# How a nanobody recognizes a bacterial acylphosphatase

The target is a bacterial acylphosphatase, a small enzyme that hydrolyzes acyl phosphates. The site considered here consists of one face of a helix and the loops beside it. All structures and binding outcomes below come from computational prediction, and none has been measured in an experiment.

Target sequence: MVKKRMKIRIYGRVQGVSYRFEARTMARYLGVKGLVKNMADGSVYAEAEAGEKALGGFVSWCRKGPDFARVERVETEEMPVQGDDVFDIKL

Starting nanobody (VHH) sequence: QVQLQESGGGLVQAGGSLRLSCTTSGFTFSLWNIEWFRQAPGEEREFVGAIVISYGRTYYADSVKGRFTISRDNAKNTFYLQMNSLKTEDTAVYYCAADDSRINMGAEMDYWGQGTQVTVSS

Folding the sequences together gives this model.
């Protein structure tokens, strides 16, 4: 299985709406590894590592977010695979 | 302290049904989600499904999708895993687990139950 890893930056009303918790649940559902954290500018930052189908599903979810979120823009960029074995909420 | 306790496990023939319960206690109003996991002997614990408490969105592993349903008791802090069309490969200890919305870090679920055994015989 060929894995890819993506940096993902999510802008909008995306903090204080449980974005990171639901992202971790979604990652478990899809088999995605990596991390998610809040950024000082009010955005959410994630890294997602999986096969292409699961990664596409995770990025697609990021564009929607939790029901109480208002996602305005999502930026993605491929990065080197790192071999994570968990999806972690970072500070 | 938040505590989770599973119940409703037992022995059932393949094709049958069981309903597991996860009763929450302590300071539970801050729980974000309830997730179900299972672990067969000698295997790693695997995700079964989840419910986001605030708006009821559910997720299911592919191996159980269409057969298992997560729901919540409207009047109580109890969550259910309804398991239908059970197969011998569903045999495992089933755990419920939860995240606390006030804890803003980690890869692990914040709270875990002790588990309940489900055995499916052919």
């Amino acid at each position: 299985m060929v894995k890819k890893r993506m940096k993902i930056r999510i802008y909008g009303r995306v903090q204080g709406v449980s974005y990171r918790f639901e992202a971790r649940t979604m990652a478990r559902y899809l088999g995605v590894k990596g991390l998610v954290k809040n950024m000082a500018d009010g955005s959410v930052y994630a890294e997602a590592e999986a096969g292409e189908k699961a990664l596409g599903g995770f990025v697609s979810w990021c564009r929607k977010g939790p029901d109480f979120a208002r996602v305005e823009r999502v930026e993605t960029e491929e990065m080197p695979v790192q071999g994570d074995d968990v999806f972690d909420i970072k500070l | 302290q938040v505590q989770l306790q599973e119940s409703g496990g037992g022995l059932v023939q393949a094709g049958g049904s069981l309903r597991l319960s996860c009763t929450t206690s302590g300071f539970t109003f801050s729980l974000w989600n309830i997730e179900w996991f299972r672990q067969a002997p000698g295997e790693e614990r695997e995700f079964v499904g989840a419910i986001v408490i605030s708006y009821g969105r559910t997720y299911y592993a592919d191996s159980v999708k269409g057969r298992f349903t997560i729901s919540r008791d409207n009047a109580k802090n109890t969550f259910y895993l309804q398991m239908n069309s059970l197969k011998t490969e569903d045999t495992a200890v089933y755990y419920c687990a939860a995240d606390d919305s006030r804890i803003n870090m980690g890869a692990e679920m914040d709270y875990w139950g002790q588990g309940t055994q489900v055995t499916v015989s052919s």

Residues are numbered sequentially along each chain, without an antibody numbering scheme. The target's helix presents F21, E22, R24, T25, M26, R28 and Y29. Around it lie the loop residues S18, D67 and F68 and a C-terminal stretch from V86 to L91. The nanobody meets this surface with all three CDR loops and part of its framework. Each variant is made from the best design so far and compared with it.

## CDR1 and CDR3 along the helix

The variant N33R/E35W is expected to be a weaker binder than the starting design. In the binder's CDR1, N33 only grazes target T25, whereas E35 hydrogen-bonds to T25 and forms a salt bridge with R28. The variant has no reliable modelled pose, so its contacts are unknown. Plausibly, tryptophan deprives R28 of a countercharge while the new arginine adds positive charge nearby. The starting design is retained.

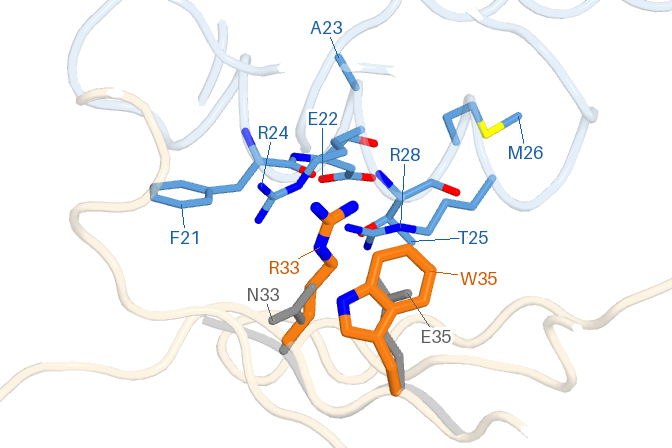
E35W and N33R are laid onto the earlier design's pose near target R24, T25 and R28, with old side chains in gray, new ones in orange and target residues in blue. Here and below, any dashes link polar atoms that lie close in one sampled model; the text counts only contacts that most of the models share.

With W32A/N104Y/G106S, computed binding goes down, and the substitutions are dropped. Beforehand, binder W32 rests against target S18 and F21, and N104 in CDR3 makes only glancing contacts. The backbone of binder G106 hydrogen-bonds to target R24 and to the backbone of I89. Alanine removes an aromatic surface, and serine adds a side chain where the main chains meet, but without a dependable pose the cause stays open.

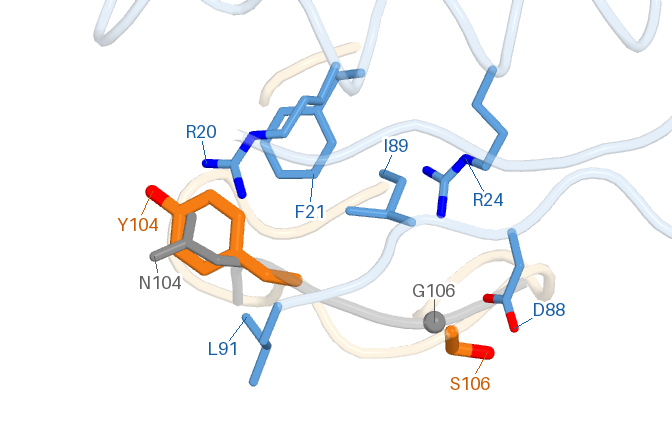
N104Y and G106S are shown with target R20, F21, R24, D88, I89 and L91.

W32E/D100L leaves predicted affinity about the same. Binder E32 still lies against target F21 and replaces the tryptophan's packing on S18 with a hydrogen bond. Position 100 in CDR3 merely brushes F21, as either aspartate or leucine. Elsewhere, binder N104 settles against F21, and the backbone of E108 bonds to target R24. A large ring at position 32 thus seems dispensable, although the variant is not carried forward.

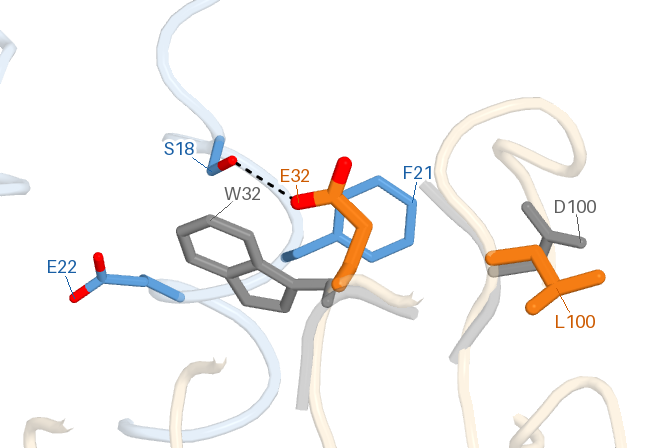
W32E and D100L are shown beside target S18, F21 and E22.

N33S/N104Y is expected to enhance affinity. Binder S33 touches target T25 as lightly as the asparagine does, but Y104 turns a marginal contact into packing against target F21. Binder D99 also gains a salt bridge to target R28, while framework F37 loses its contact with that arginine. The meeting of two aromatic side chains is a plausible source of the gain, though neither substitution is tested alone. Both enter the best design so far.

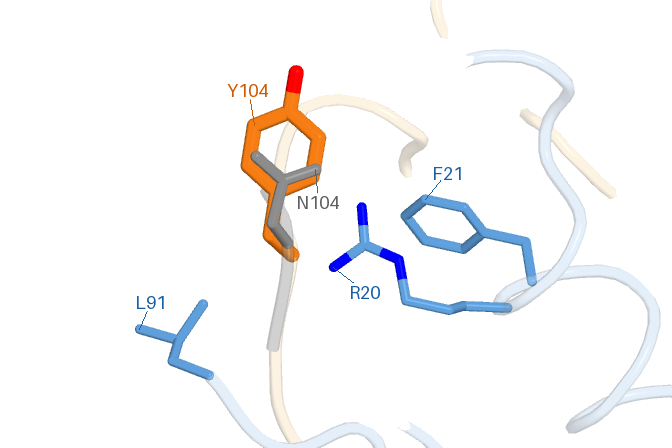
N104Y is shown with target R20, F21 and L91.

## CDR2 and CDR3 at the charged patches

Y55D/Y59F/M109D is expected to be a much weaker binder and is set aside. In the binder's CDR2, Y55 lies against target E22 and D67 and bonds to the D67 backbone. Binder Y59 hydrogen-bonds to E22 and covers T25, M26 and Y29, while M109 in CDR3 leans on target R28. The variant cannot be placed with confidence. Likely costs include a carboxylate facing two acidic residues, a missing tyrosine hydroxyl and the loss of methionine packing.

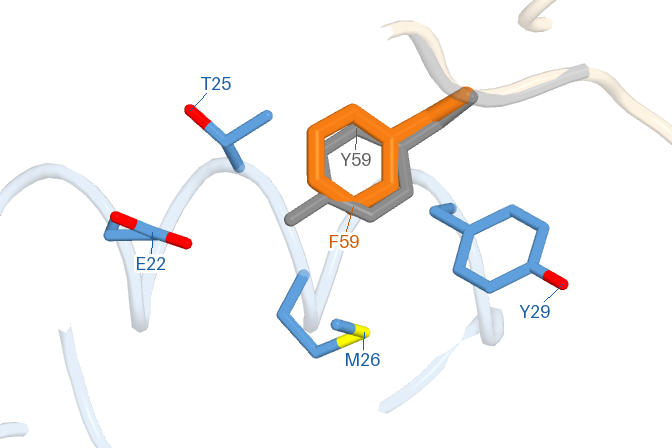
Y59F is laid onto the earlier design's pose among target E22, T25, M26 and Y29.

For R57H/G106W, computed binding falls sharply, so neither substitution is kept. Binder R57 forms salt bridges with target E22 and D67, which a shorter, mostly neutral histidine is unlikely to reproduce. Binder G106 makes backbone hydrogen bonds to target R24, D88 and I89, an approach that probably leaves no room for an indole ring. No trustworthy pose emerges to distinguish these explanations.

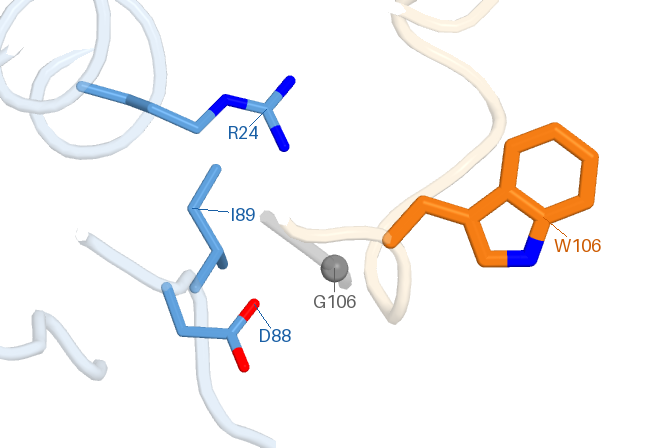
G106W is shown with target R24, D88 and I89.

Y55V/M109Y is expected to reduce affinity greatly and is not adopted. Valine has less reach than binder Y55 toward target E22 and D67, and a rigid tyrosine may fit against target R28 less readily than the flexible M109. The new contacts are uncertain. Because both variants that alter M109 also alter Y55, they cannot separate the two positions.

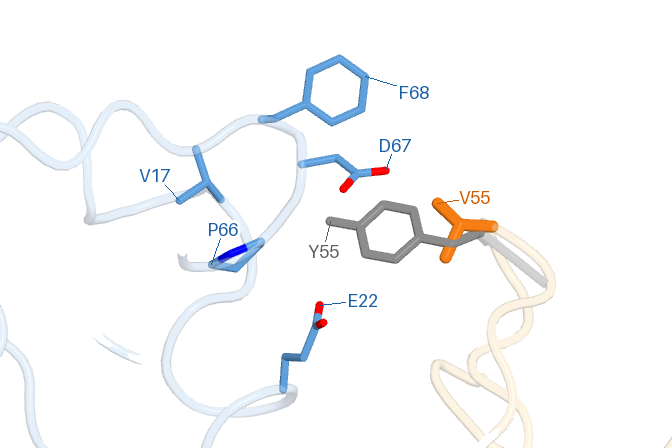
Y55V is laid onto the earlier design's pose near target E22, D67 and F68.

D99G/D100N/G106A brings a large drop in computed binding, leaving the best design so far unchanged. Binder D99 pairs with both target R24 and R28, whereas D100 only skims F21. The variant, which has no convincing pose, removes two negative charges from CDR3 and adds a methyl group at G106. Lost charge pairing and crowding of the backbone contact are both reasonable inferences.

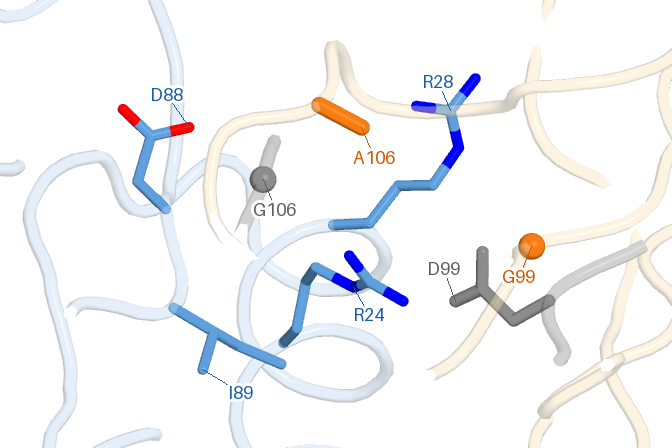
G106A and D99G are shown with target R24, R28, D88 and I89.

## The surface around target F21

W32P/Y55S is expected to be a stronger binder and becomes the best design so far. Binder W32 contacts target S18, F21 and E22 at this stage, and proline keeps only F21. Binder S55 gives up the tyrosine's packing and hydrogen bond, scarcely reaching target D67.

The surrounding interface also shifts. Binder F37, V52 and D99 gain packing against target R28, E22 and F21, respectively. Binder R57 loses its salt bridge to E22, and Y59 loses its hydrogen bond to E22 and its packing on T25. These exchanges do not clearly explain the gain, although proline may help by stiffening CDR1. Since Y55 can be replaced here, suspicion for the earlier losses moves toward M109, without clearing aspartate or valine at position 55.

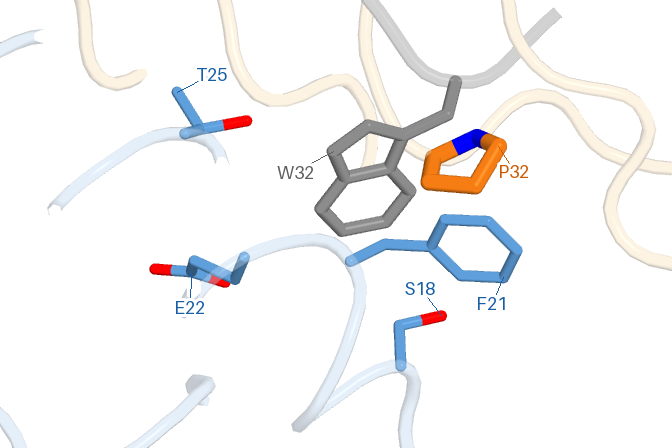
W32P is shown with target S18, F21, E22 and T25.

With P32M/D99W, predicted affinity is far lower, and the pair is discarded. Binder P32 and D99 both touch target F21, and D99 also forms a salt bridge with R24. The variant's placement is unreliable, but two larger side chains could crowd F21, and tryptophan cannot supply the aspartate's charge.

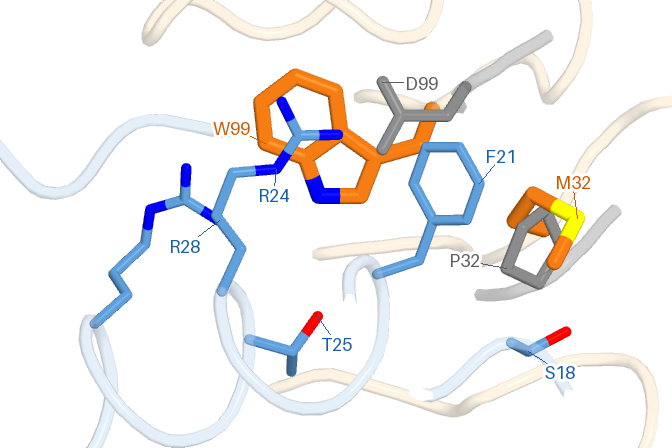
D99W and P32M are shown near target S18, F21, R24 and R28.

S101Y/G106Y is expected to weaken binding greatly and is not retained. Binder S101 has only slight contact with target F21, while G106 holds its backbone bonds to R24, D88 and I89. Neither tyrosine can be located confidently. A ring at position 106 probably obstructs the close approach of the two chains, though a cost at position 101 cannot be excluded.

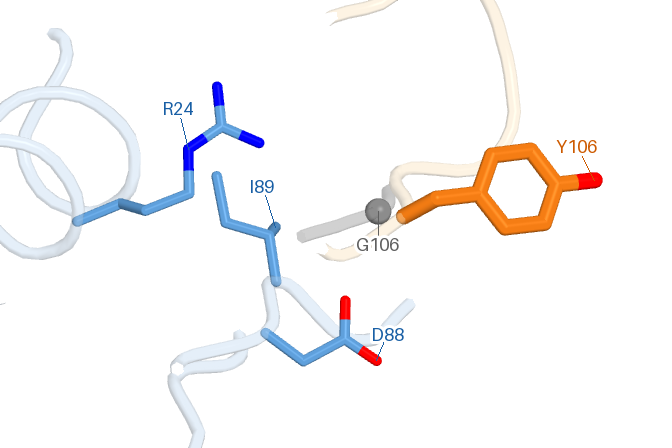
G106Y is shown with target R24, D88 and I89.

On making Y104H/E108I, computed binding goes down steeply, so both original residues stay. Binder Y104 packs against target R20 and F21. Histidine keeps the R20 contact and adds a hydrogen bond there, but no longer covers F21. The backbone of binder E108 bonds to target R24, whereas I108 only grazes R24 and R28. A side-chain substitution can cost a main-chain bond, here perhaps because the branched isoleucine changes the loop's shape.

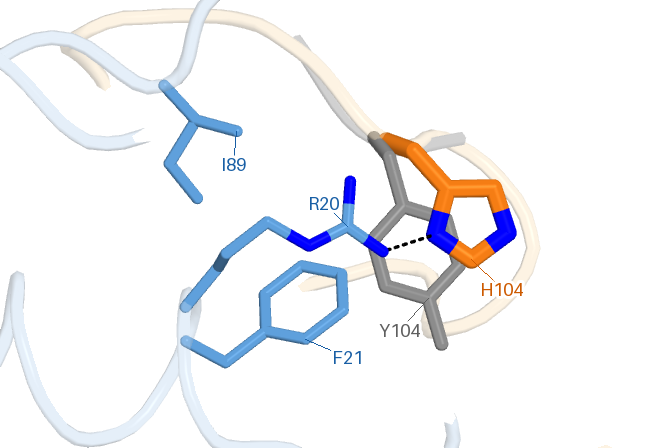
Y104H is shown with target R20, F21 and I89.

S101E/Y104G/M105T is expected to enhance affinity, and all three substitutions are carried forward. Where binder S101 hardly reaches target F21, the longer glutamate lies against both F21 and S18 and hydrogen-bonds to S18. Binder G104 gives up the tyrosine's packing on R20 and F21, while T105 preserves the methionine's contact with target L91. Binder S54 gains a contact with target F68, and A107 loses its packing on D88. One reading is that position 101 takes over the coverage of F21, making a ring at 104 unnecessary, but the individual effects are unresolved.

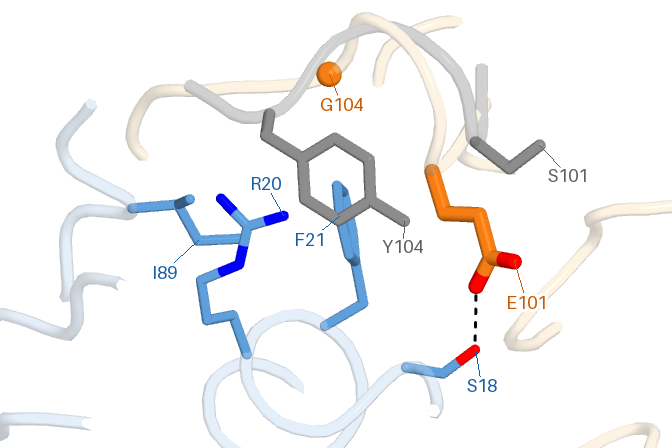
Y104G and S101E are shown with target S18, R20, F21 and I89.

## The target's C-terminal stretch and neighboring arginines

G104Y/G106S is expected to be a far weaker binder and is not kept. Tyrosine replaces the faint contacts of binder G104 with packing against target R20, F21, I89 and L91. Binder S106 retains the backbone bond to target R24 but loses the one to I89. The bond from binder E108 to R24 also disappears, as does the packing of binder E35 on T25 and M109 on R28. Since Y104 is tolerated in earlier designs, serine is the likelier cause, and the added packing apparently cannot offset a disturbed backbone fit.

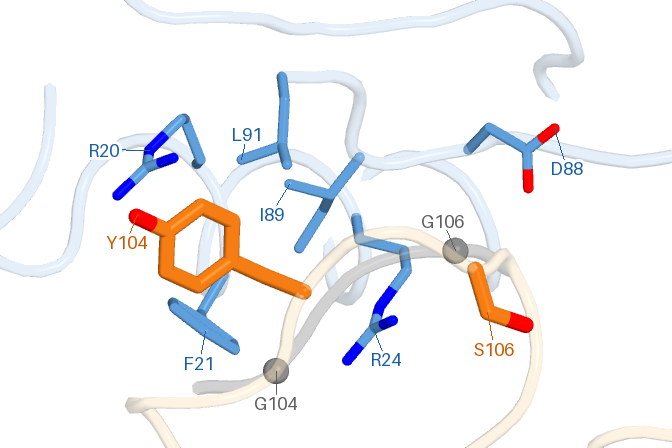
G106S and G104Y are shown with target R20, F21, R24, D88, I89 and L91.

E35S/A107S lowers computed binding by a wide margin and is set aside. Binder E35 engages target T25 and R28, and serine has neither its reach nor its charge. Binder A107 bonds through its backbone to R28 and D88 and nestles against target V86, where a hydroxyl may be less suitable than a plain methyl group. With no reliable pose, either substitution could be responsible.

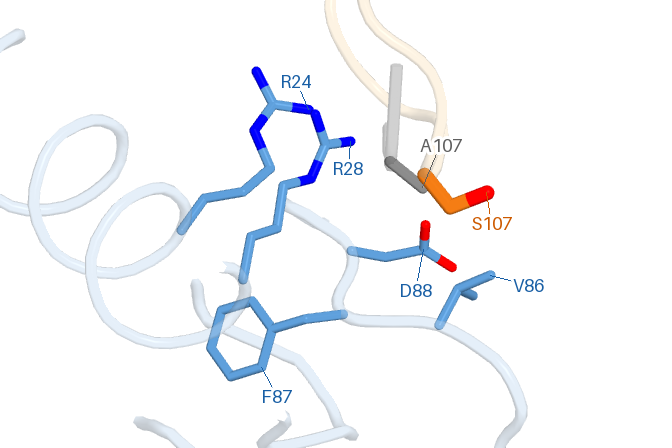
A107S is shown with target R24, R28, V86, F87 and D88.

D99E/G106S/A107S is expected to reduce affinity severely, and the best design so far stands. Each substitution is chemically modest, but together they affect the binder's salt bridge to target R24, its backbone pairing with I89 and its packing on V86. The new arrangement is uncertain. The result suggests that this part of CDR3 has little room for extra atoms.

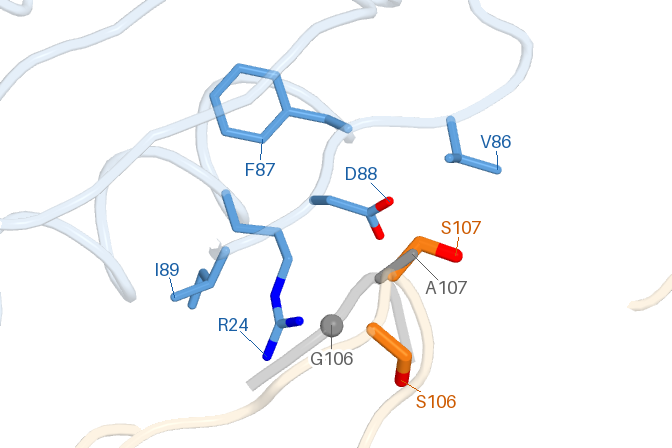
A107S and G106S are shown with target R24, V86, F87, D88 and I89.

For E35S/D99E, predicted binding is much weaker, and neither substitution is adopted. Binder E35 and D99 supply the salt bridges to target R28 and R24, respectively. Serine removes the first carboxylate, and glutamate extends the second by a methylene group. The variant gives no dependable pose, so the importance of exact side-chain length at position 99 remains a conjecture.

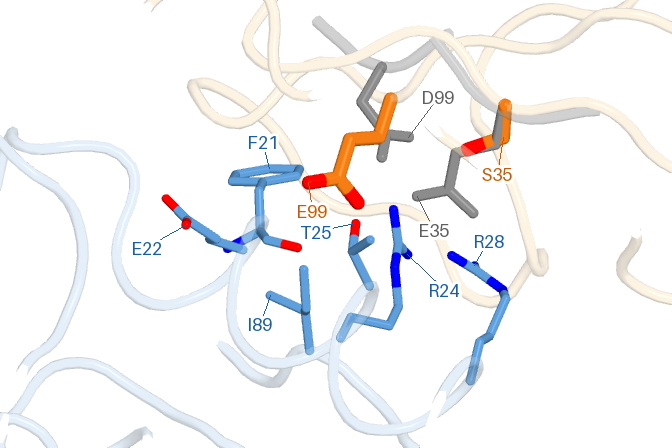
D99E and E35S are laid onto the earlier design's pose near target F21, R24, T25 and R28.

## The interface as a whole

The best design of the series is N33S/W32P/Y55S/S101E/N104G/M105T relative to the start. It is expected to be a much stronger binder than the starting design, and its interface is modelled with confidence.

Final sequence: QVQLQESGGGLVQAGGSLRLSCTTSGFTFSLPSIEWFRQAPGEEREFVGAIVISSGRTYYADSVKGRFTISRDNAKNTFYLQMNSLKTEDTAVYYCAADDERIGTGAEMDYWGQGTQVTVSS

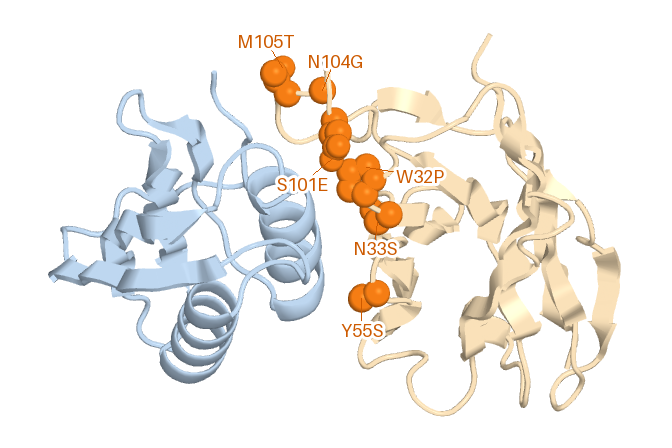
The whole final complex is shown with the target in pale blue, the binder in pale orange and the side chains that differ from the start as orange spheres.

The predictions favor a binder that satisfies target R24 and R28 while lying close against the C-terminal stretch. Binder E35 and D99 provide the negative charges. G106, A107 and E108 provide backbone hydrogen bonds, with glycine at 106 pairing directly with target I89 and a small alanine at 107 meeting V86. The nonpolar binder side chains F37, F47 and M109 pack around R28.

Target F21 is covered in every favored design, but the means can vary. The preferred combination is a compact P32, the aspartate at 99 and a glutamate at 101 that also bonds to target S18. Toward the edges, binder Y59 lays its ring against target M26 and Y29, the positive R57 pairs with D67, and V52, S54 and T105 contact E22, F68 and L91, respectively. Large aromatic residues are not required at binder positions 32, 55 or 104.

The predictions disfavor variants that add a side chain at binder position 106, replace E35 or D99, or alter the run from A107 to M109. Each of these warnings rests on combined substitutions, and the one about G106 has the broadest support. Extra packing is best sought where it leaves the salt bridges to the two arginines and the CDR3 backbone bonds intact.